Designing a minibinder against a resolvase-like protein from Kribbella

The target is a resolvase-like protein from Kribbella, and the sequence used here may be one domain of it. Resolvases are recombinases that cut and rejoin DNA.

Target sequence: MSTGRTSDIEEHGRSAIGDRPPVALGYVRRYPWMKEIEFEILQRRLADVASQHGRTLGTVHIEKQRTEPRAFAALLTELKDLPSPAVIVPSKTHLGRWDLPDSKYAELRQATGAEVIVADGFP

The binder sat against a surface built from several separate stretches of the target. A strand contributes Val28 and Arg29, and the loop after it runs from Arg30 to Lys35, with Tyr31 and Trp33 as its large aromatics. The following helix offers Glu38, Ile41, Leu42 and Arg45. Around these lie Arg66, the stretch from Pro90 to His94, and Ala119 and Asp120. The site therefore mixes exposed aromatic and nonpolar surface with several positive charges.

The binder is a helical minibinder of 67 residues.

Starting design: QLEFFENMDDEDADELFDYADYFPGMLRRIFKDLGMSDEEAERHSRRLRRTRDPRFLRYLIKKYLKQ

Predicted structure:
């Protein structure tokens, strides 16, 4: 891409993504024992982590059960629509065992190529 | 009370331990809500955050859910 002196500005103006940080999506499990304030703090932490990685936090897909993971399917669909896809999870276990070929991690990487960011939750 | 704790498997326990690391005091609160004294909840939560023993976790939870 040229530096955008005169005519190059018109070509860059066609890319809205080049004017602001790329989006990262969230994927989190919500358990019945989590308080609303804890879940709110978690979401703020994901936004901070996105910013630390040069991204803006977009949709946070919330999974309420491990079986029939509807939020994960929606996450994959939305990731496929992003030009520079990324997902932030609170822990690696949100995407299963990363070394297994049938894990959510493997499926997500194969289907979307998304960058996977694990939030650093401890001071 | 929810059936999550009664039917918690090892994967559920690992995720609970991950969240307990993320939110200090969460496991102690869960234990106090189950009826443990402050001292018991503190002692068991500290032990379990260190050991991450899913069998002992399930034992404690089921013991207090049977009331």
């Amino acid at each position: 891409m040229s530096t955008g002196r005169t005519s190059d500005i018109e070509e860059h103006g066609r890319s809205a993504i080049g004017d602001r940080p790329p989006v990262a999506l969230g994927y989190v499990r919500r358990y019945p024992w989590m308080k609303e304030i804890e879940f709110e703090i978690l979401q703020r932490r994901l936004a901070d982590v996105a910013s630390q990685h040069g991204r803006t936090l977009g949709t946070v897909h919330i999974e309420k059960q491990r079986t029939e993971p509807r939020a994960f399917a929606a996450l994959l669909t939305e990731l496929k629509d992003l030009p520079s896809p990324a997902v932030i999870v609170p822990s690696k276990t949100h995407l299963g065992r990363w070394d297994l070929p049938d894990s959510k991690y493997a499926e997500l990487r194969q289907a979307t190529g998304a960058e996977v960011i694990v939030a650093d939750g401890f001071p | 009370q929810l059936e999550f704790f009664e039917n918690m498997d090892d994967e559920d326990a690992d995720e609970l331990f991950d969240y307990a690391d993320y939110f200090p005091g969460m496991l102690r609160r869960i234990f106090k809500d189950l009826g443990m004294s402050d001292e018991e909840a503190e002692r068991h939560s500290r032990r379990l955050r260190r050991t991450r023993d899913p069998r002992f976790l399930r034992y404690l939870i089921k013991k207090y859910l049977k009331q």

In the starting model, binder Phe4, Phe5, Leu16, Met26 and Ile30 packed around target Trp33, several of the binder's acidic residues faced target Arg66 and Arg29, and binder Tyr19 and Tyr22 reached toward Leu42. Every structure and every ranking below was computed; nothing was measured in a laboratory, so whether any of these designs binds is unknown. Each candidate was built on the running best and replaced it only if it was predicted to be better.

1. The first candidate carried Y22L/R29Y/I30F. Tyr22, in the binder's second helix, packed on target Leu42, Arg45, Gly121 and Phe122. Binder Arg29, in the third helix, formed a salt bridge with target Glu38 and hydrogen-bonded to the backbone of Trp33, although it also lay near the like-charged Lys35. Ile30 packed on Trp33. The combination was predicted to weaken binding greatly, and the starting design remained the running best. The model gave no reliable placement for the new side chains. Losing the positive charge that paired with Glu38 may have contributed, but the three substitutions cannot be separated.

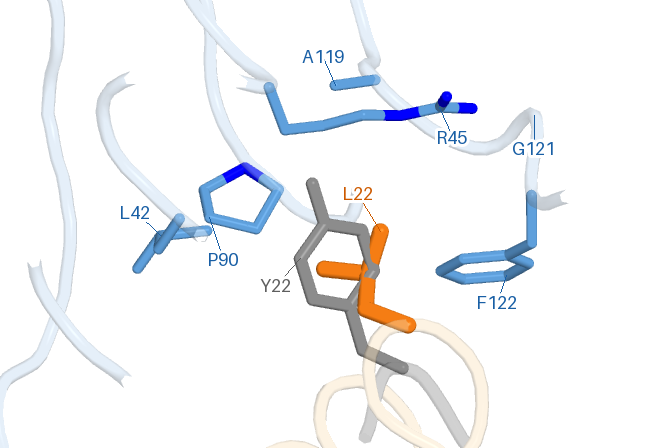
Close-up of Y22L in the binder, with the old side chain in gray, the new one in orange, and target residues Leu42, Arg45, Pro90, Ala119, Gly121 and Phe122 in blue. Throughout, dashed lines are the polar contacts of just the one model drawn; the description keeps to bonds found in a majority of the models.

2. Next came a single substitution, E11Q. Glu11, in the second helix, formed a salt bridge with target Arg66. The candidate came out level with the running best in the prediction, and was not carried forward. Gln11 lost the salt bridge and made only slight contact with Thr93. The loss may have mattered little because binder Asp9 and Asp12 also paired with Arg66.

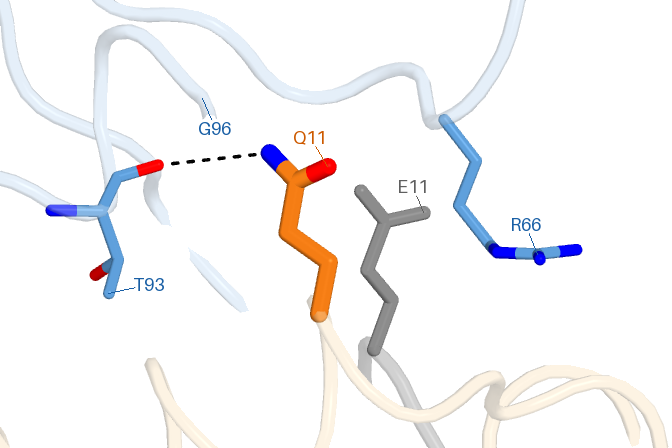
Close-up of E11Q in the binder, with target residues Arg66, Thr93 and Gly96.

3. This candidate combined E15Y/D18N/R29Y. Glu15 formed a salt bridge with target Arg29 and also hydrogen-bonded to and packed on Tyr31. Asp18, one helical turn further along, hydrogen-bonded to Ser91 and Thr93. Binder Arg29 held Glu38 and the Trp33 backbone, as before. The candidate was expected to be a much weaker binder, and the starting design stayed in place. None of the three new side chains was placed with confidence, so the model offers no contacts to explain the result and no way to assign it to one position.

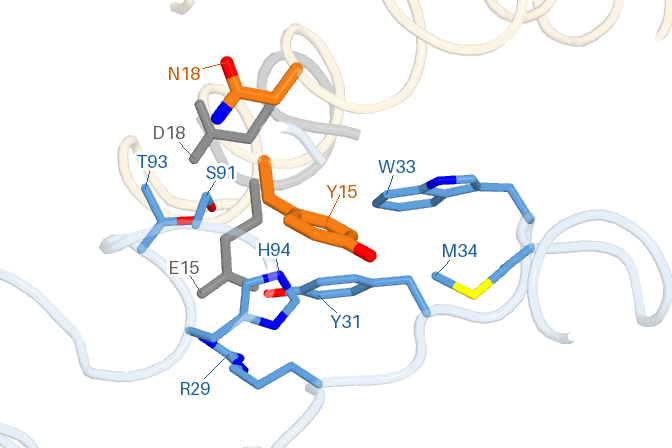
Close-up of E15Y and D18N in the binder, with target residues Arg29, Tyr31, Trp33, Met34, Ser91, Thr93 and His94.

4. The substitutions here were Y22N/M26Y/R29Y. Tyr22 covered Leu42, Arg45 and the Gly121–Phe122 stretch, Met26 packed on Trp33, and binder Arg29 paired with Glu38. The candidate came out behind in the prediction, so it was set aside. The whole binder shifted on the target. Asn22 now packed on Thr93, while Tyr26 kept Trp33 and, like Tyr29, hydrogen-bonded to Glu38. Elsewhere, the salt bridge from Asp9 to Arg66 and the hydrogen bond from Glu15 to Tyr31 disappeared. One plausible contributor is that asparagine, smaller and more polar than tyrosine, suits the nonpolar surface at Leu42 poorly.

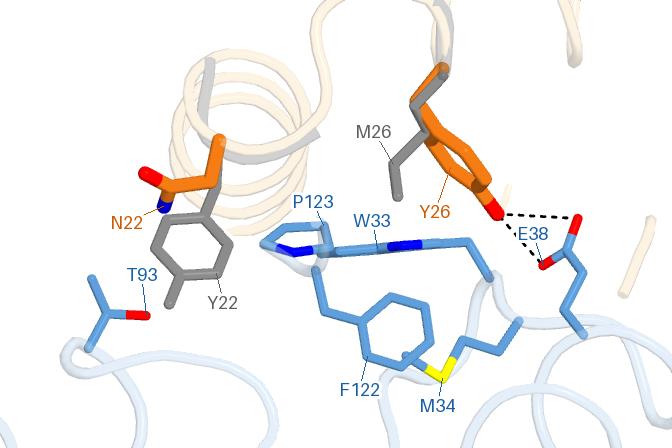
Close-up of Y22N and M26Y, with the old binder laid onto the new pose and target residues Trp33, Met34, Glu38, Thr93, Phe122 and Pro123.

5. F23L was tried alone. Phe23, in the loop after the second helix, packed on Glu38, Ile41 and Leu42 of the target's helix. The prediction put this candidate on a par with the running best, which was kept. Leu23 still packed on Glu38 and Ile41 but no longer on Leu42, while binder Tyr19 picked up Pro90 and Tyr22 picked up Ala119 and Asp120. Both side chains are nonpolar, which probably explains why the exchange was tolerated.

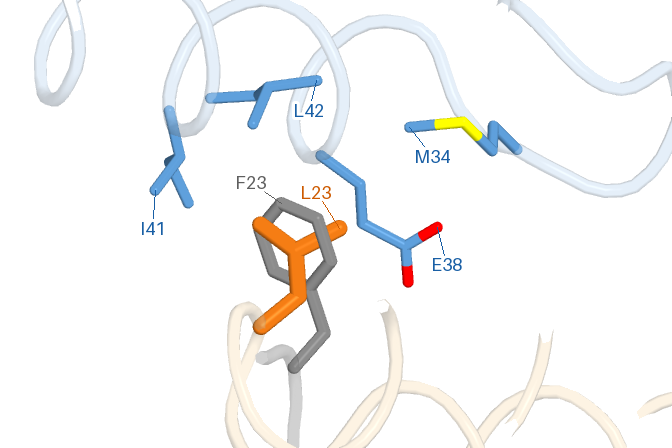
Close-up of F23L in the binder, with target residues Met34, Glu38, Ile41 and Leu42.

6. The next candidate carried L2I/L16F/D21E. Leu2 had no steady contact with the target, Leu16 packed on Trp33, and Asp21 just grazed Phe122. Together the changes were predicted to impair binding, and they were dropped. Phe16 still packed on Trp33, Ile2 remained without a contact, and Glu21 lost the slight one at Phe122. Asp12 even formed a salt bridge with target Arg29, and Tyr19 packed against that same arginine. These contacts do not account for the poorer ranking.

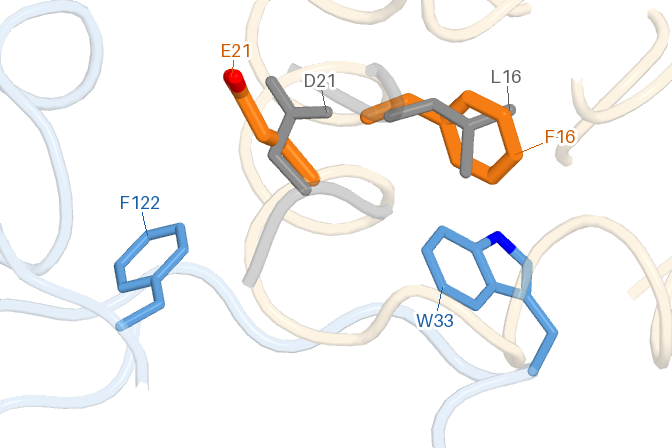
Close-up of L16F and D21E in the binder, with target residues Trp33 and Phe122.

7. Here the substitutions were F5V/D9W/M26K. Phe5 and Met26 both packed on Trp33, and Asp9 formed a salt bridge with Arg66. The candidate was expected to be a far weaker binder, and the running best was unchanged. None of the new side chains had a dependable position. Replacing nonpolar methionine with charged lysine beside Trp33 is a likely liability, but the smaller Val5 and the loss of negative charge at position 9 are confounded with it.

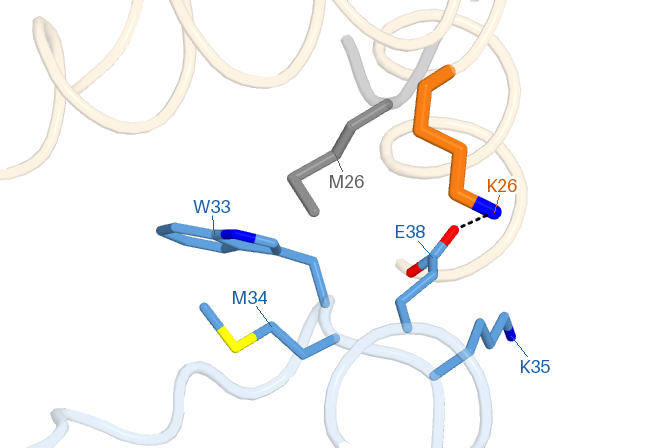
Close-up of M26K in the binder, with target residues Trp33, Met34, Lys35 and Glu38.

8. D12P changed one residue near the start of the second helix, where Asp12 formed a salt bridge with Arg66. No meaningful difference in binding was predicted, and the substitution was not retained. Pro12 packed on Arg66 instead of pairing with it. The Asp9 salt bridge to Arg66 was lost, and Glu15 gave up Tyr31 for Thr93 and His94, while Asp14 also reached Thr93. The new packing may have offset the lost charge pairs.

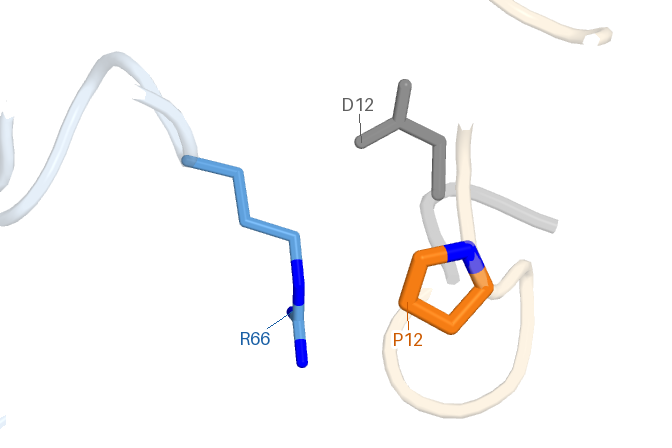
Close-up of D12P, with the old binder laid onto the new pose and target residue Arg66.

9. E15L replaced the glutamate that bridged target Arg29 and both hydrogen-bonded to and packed on Tyr31. This single substitution was predicted to strengthen binding by a large margin, and the candidate became the running best. Leu15 packed on Arg29, Tyr31, Thr93 and His94. Glu11 turned from Arg66 to Arg29, Asp12 also bridged Arg29, and the backbone of Asn7 hydrogen-bonded to Arg66; the hydrogen bond from Tyr19 to His94 was lost. A nonpolar side chain probably suits this central spot better, with neighboring acids still answering the arginine's charge.

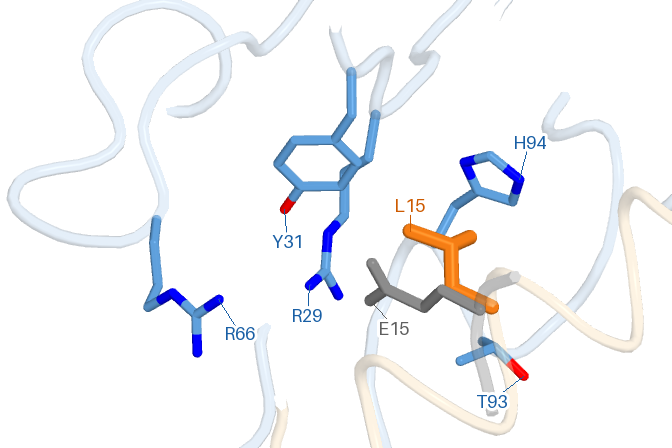
Close-up of E15L in the binder, with target residues Arg29, Tyr31, Arg66, Thr93 and His94.

10. Q1R altered the binder's first residue, in a loop, where Gln1 packed on Trp33. The candidate was predicted to bind about as well as the running best, and Gln1 was kept. Arg1 made only a glancing contact with Pro32. The chain end appears to contribute little through this side chain.

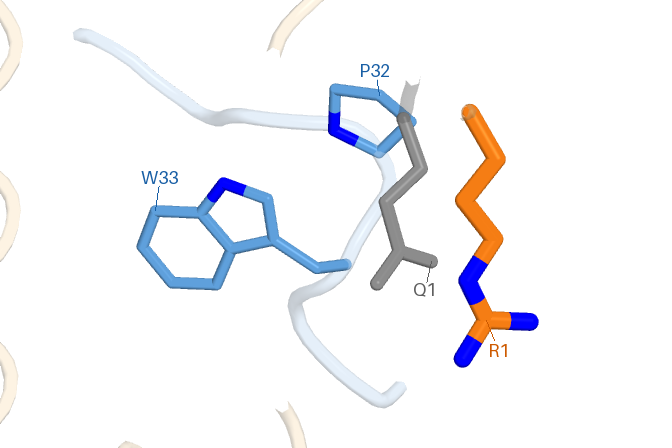
Close-up of Q1R in the binder, with target residues Pro32 and Trp33.

11. L15A/Y22F/P54R came next. Leu15 packed on Arg29, Tyr31, Thr93 and His94, Tyr22 now packed on Leu42 alone, and Pro54, in the fifth helix, had no steady target contact. The candidate fell far behind in the prediction, leaving the running best as it was. Ala15 kept only Tyr31. Phe22, by contrast, packed broadly, from Leu42 and Arg45 to Pro90 and the stretch from Ala119 to Phe122, while Arg54 touched nothing steadily. The small alanine probably left the site around position 15 underfilled, though the three changes were made together.

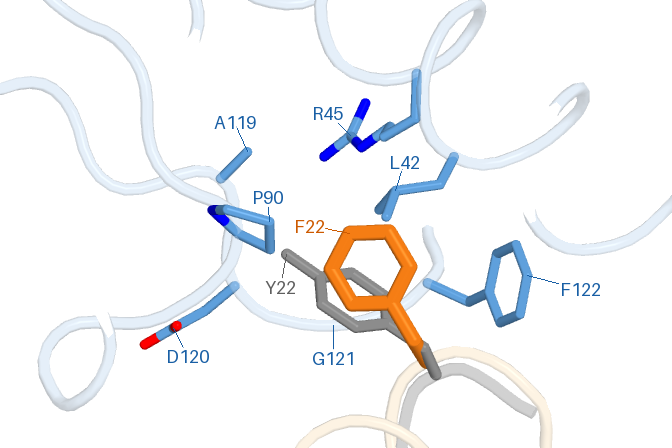
Close-up of Y22F in the binder, with target residues Leu42, Arg45, Pro90, Ala119, Asp120, Gly121 and Phe122.

12. D18Y was a lone substitution at the residue that hydrogen-bonded to Ser91 and Thr93 and packed on Ser91. It was predicted to impair binding severely, and Asp18 was retained. Tyr18 packed on Pro90, Ser91 and Asp120 and hydrogen-bonded to the backbone of Pro90, but it lost the hydrogen bonds to Ser91 and Thr93. The salt bridge from Glu11 to target Arg29 also went, as did the packing of Tyr22 on Leu42. A bulky aromatic seems a poor substitute for a small acid beside these polar residues.

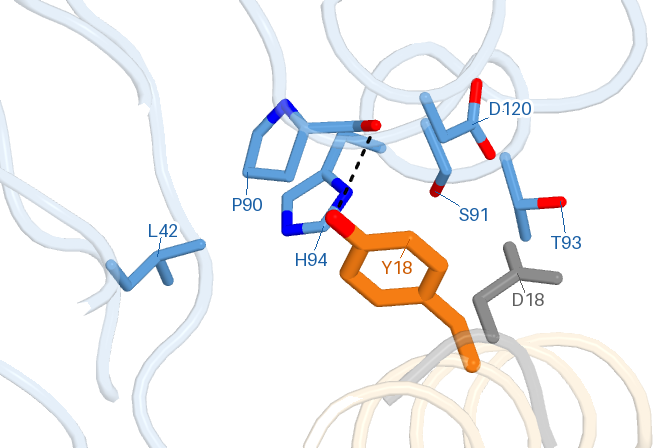
Close-up of D18Y in the binder, with target residues Leu42, Pro90, Ser91, Thr93, His94 and Asp120.

13. N7D changed a residue at the end of the first helix whose backbone, not its side chain, hydrogen-bonded to Arg66. The predicted ranking was essentially unchanged, and Asn7 stayed. Asp7 made only slight contact with Arg66, and the backbone hydrogen bond was gone, but Asp12 now packed on that arginine. That compensation may be why little changed.

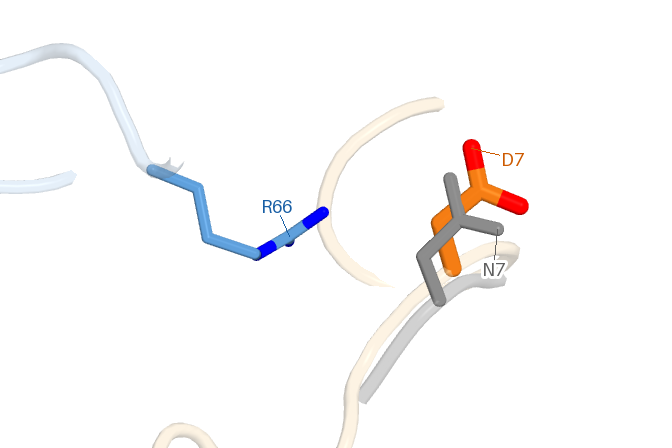
Close-up of N7D in the binder, with target residue Arg66.

14. This candidate carried F4Y/E11K/F23L. Phe4 packed on Tyr31 and Trp33, Glu11 bridged target Arg29, and Phe23 packed on Met34, Glu38 and Ile41. It was expected to be a much weaker binder, and none of the changes was kept. Tyr4 retained both aromatics, adding Pro32 and a hydrogen bond to Tyr31, and Leu23 lost only Met34. Lys11 made no steady contact. Placing a positive charge where an acid had paired with an arginine is the likeliest problem, although the substitutions were not tested separately here.

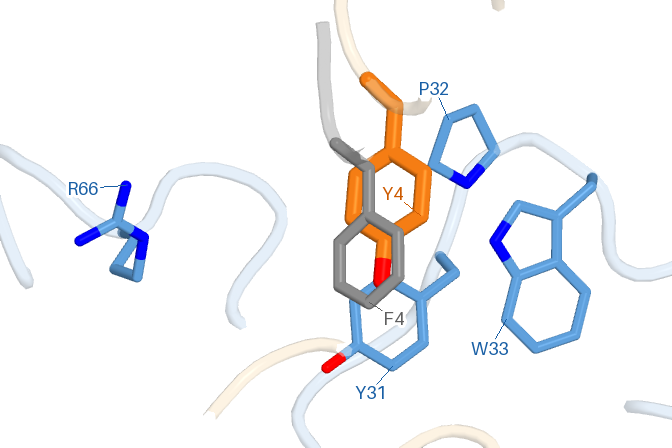
Close-up of F4Y in the binder, with target residues Tyr31, Pro32, Trp33 and Arg66.

15. E11D/D12E/F17L exchanged the lengths of two neighboring acids and changed a residue with no steady target contact. Glu11 bridged target Arg29, while Asp12 bridged both Arg29 and Arg66. The candidate came out ahead in the prediction, and all three substitutions were carried forward. Asp11 kept the Arg29 salt bridge; Glu12 kept the one to Arg66 and packed on Tyr31; Phe4 also packed on Arg66. Leu17 still had no steady contact. The longer Glu12 may serve Arg66 and Tyr31 together, but the gain belongs to the set.

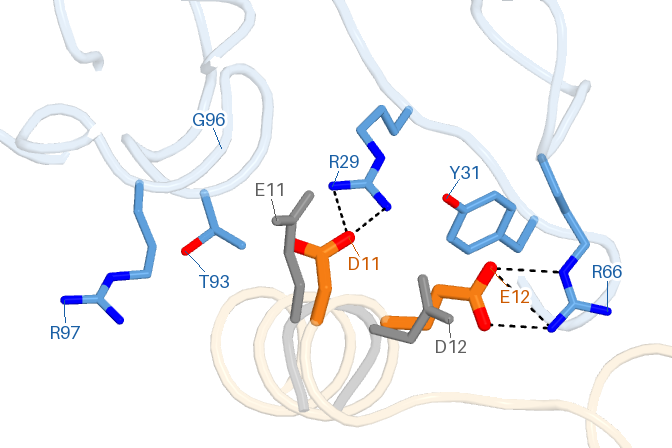
Close-up of D12E and E11D in the binder, with target residues Arg29, Tyr31, Arg66, Thr93, Gly96 and Arg97.

16. L15W revisited the leucine that packed on Arg29, Tyr31, Thr93 and His94. The prediction was for much weaker binding, and Leu15 stayed. Trp15 still packed on all of these except His94, but the salt bridge from Asp11 to Arg29 and the packing of Phe4 on Arg66 were lost. Tryptophan is probably too bulky here, disturbing its neighbors.

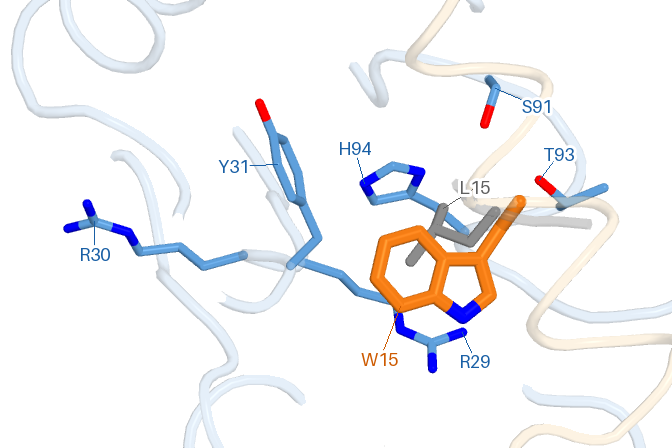
Close-up of L15W in the binder, with target residues Arg29, Arg30, Tyr31, Ser91, Thr93 and His94.

17. E3K/M8A/L15I touched three places. Glu3 and Met8 each brushed Arg66, and Leu15 held its usual four partners. The candidate was predicted to be a weaker binder, and the running best stood. Ile15 kept all of leucine's contacts and Ala8 its slight one, but Lys3 had no steady contact and the backbone hydrogen bond from Asn7 to Arg66 vanished. Swapping an acid for a base near Arg66 may have hurt, but the effects cannot be separated.

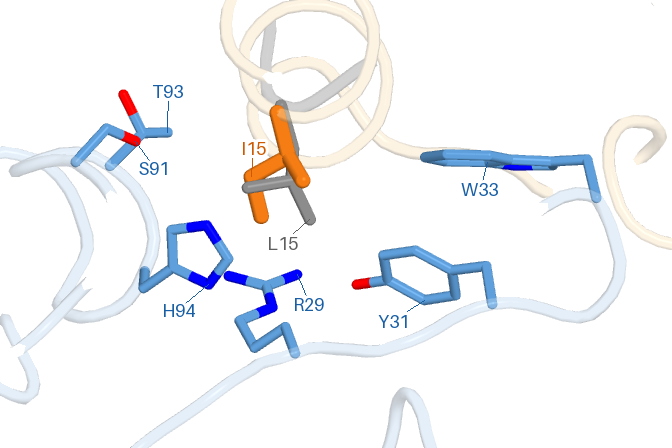
Close-up of L15I in the binder, with target residues Arg29, Tyr31, Trp33, Ser91, Thr93 and His94.

18. D11E returned position 11 to glutamate within the running best, where Asp11 bridged target Arg29. The two versions were predicted to be equivalent, and Asp11 was kept. Glu11 formed the same salt bridge, so either acid seems able to satisfy the arginine.

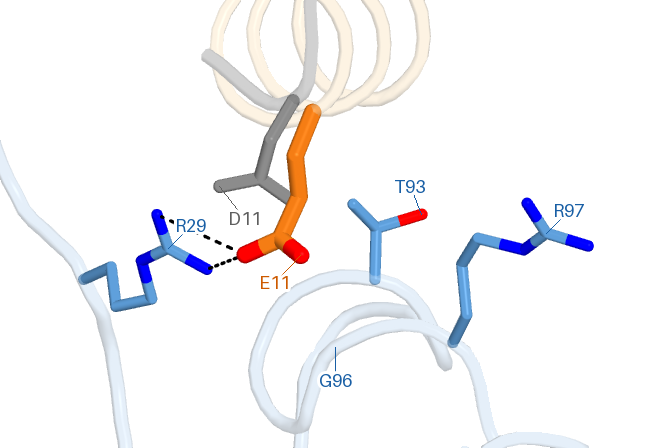
Close-up of D11E in the binder, with target residues Arg29, Thr93, Gly96 and Arg97.

The overall best was the candidate from the fifteenth trial, which differs from the starting design by E11D, D12E, E15L and F17L. It is predicted to be a far stronger binder than the start, with a confidently modelled interface.

Final design: QLEFFENMDDDEADLLLDYADYFPGMLRRIFKDLGMSDEEAERHSRRLRRTRDPRFLRYLIKKYLKQ

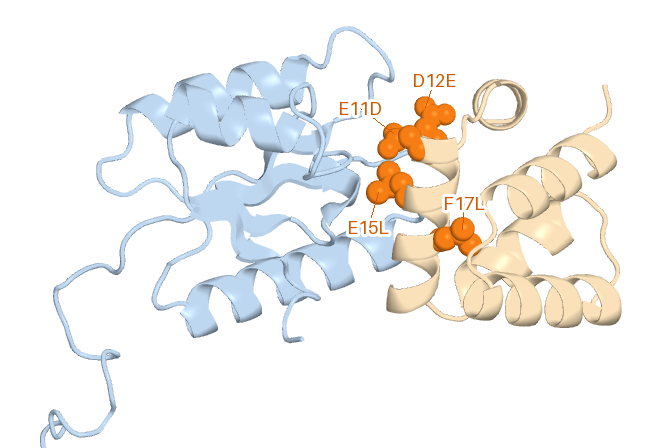
The whole final complex, with the target in pale blue, the binder in pale orange, and the side chains that differ from the start as orange spheres.

What the predictions favor is a nonpolar center flanked by acids. Position 15 is the clearest case: leucine was much better than glutamate and tryptophan in single substitutions, and the candidates with tyrosine, alanine or isoleucine there also fell behind, though in company with other changes. Beside it, target Arg29 and Arg66 favor negative charge at positions 11 and 12. Aspartate and glutamate were interchangeable at 11 in the final background, while lysine appeared only in a candidate that did far worse. The charge is not strictly essential, since Gln11 and Pro12 each cost little in the starting design. At position 18, a small acid facing Ser91 and Thr93 is favored, and tyrosine should be avoided.

Around Trp33, the best design keeps nonpolar side chains at positions 4, 5, 16, 26 and 30, and the evidence against alternatives there comes only from combined changes. Near Leu42, it keeps tyrosine at 19, which was never varied, and at 22, where the alternatives were never isolated. Position 23 accepted leucine for phenylalanine in the starting design. Binder Arg29 pairs with Glu38, and every candidate that replaced it with tyrosine did worse, always alongside other substitutions. Positions 1 and 7 look tolerant. The predictions advise against adding positive charge near the target's arginines, and against putting either too much or too little bulk at position 15.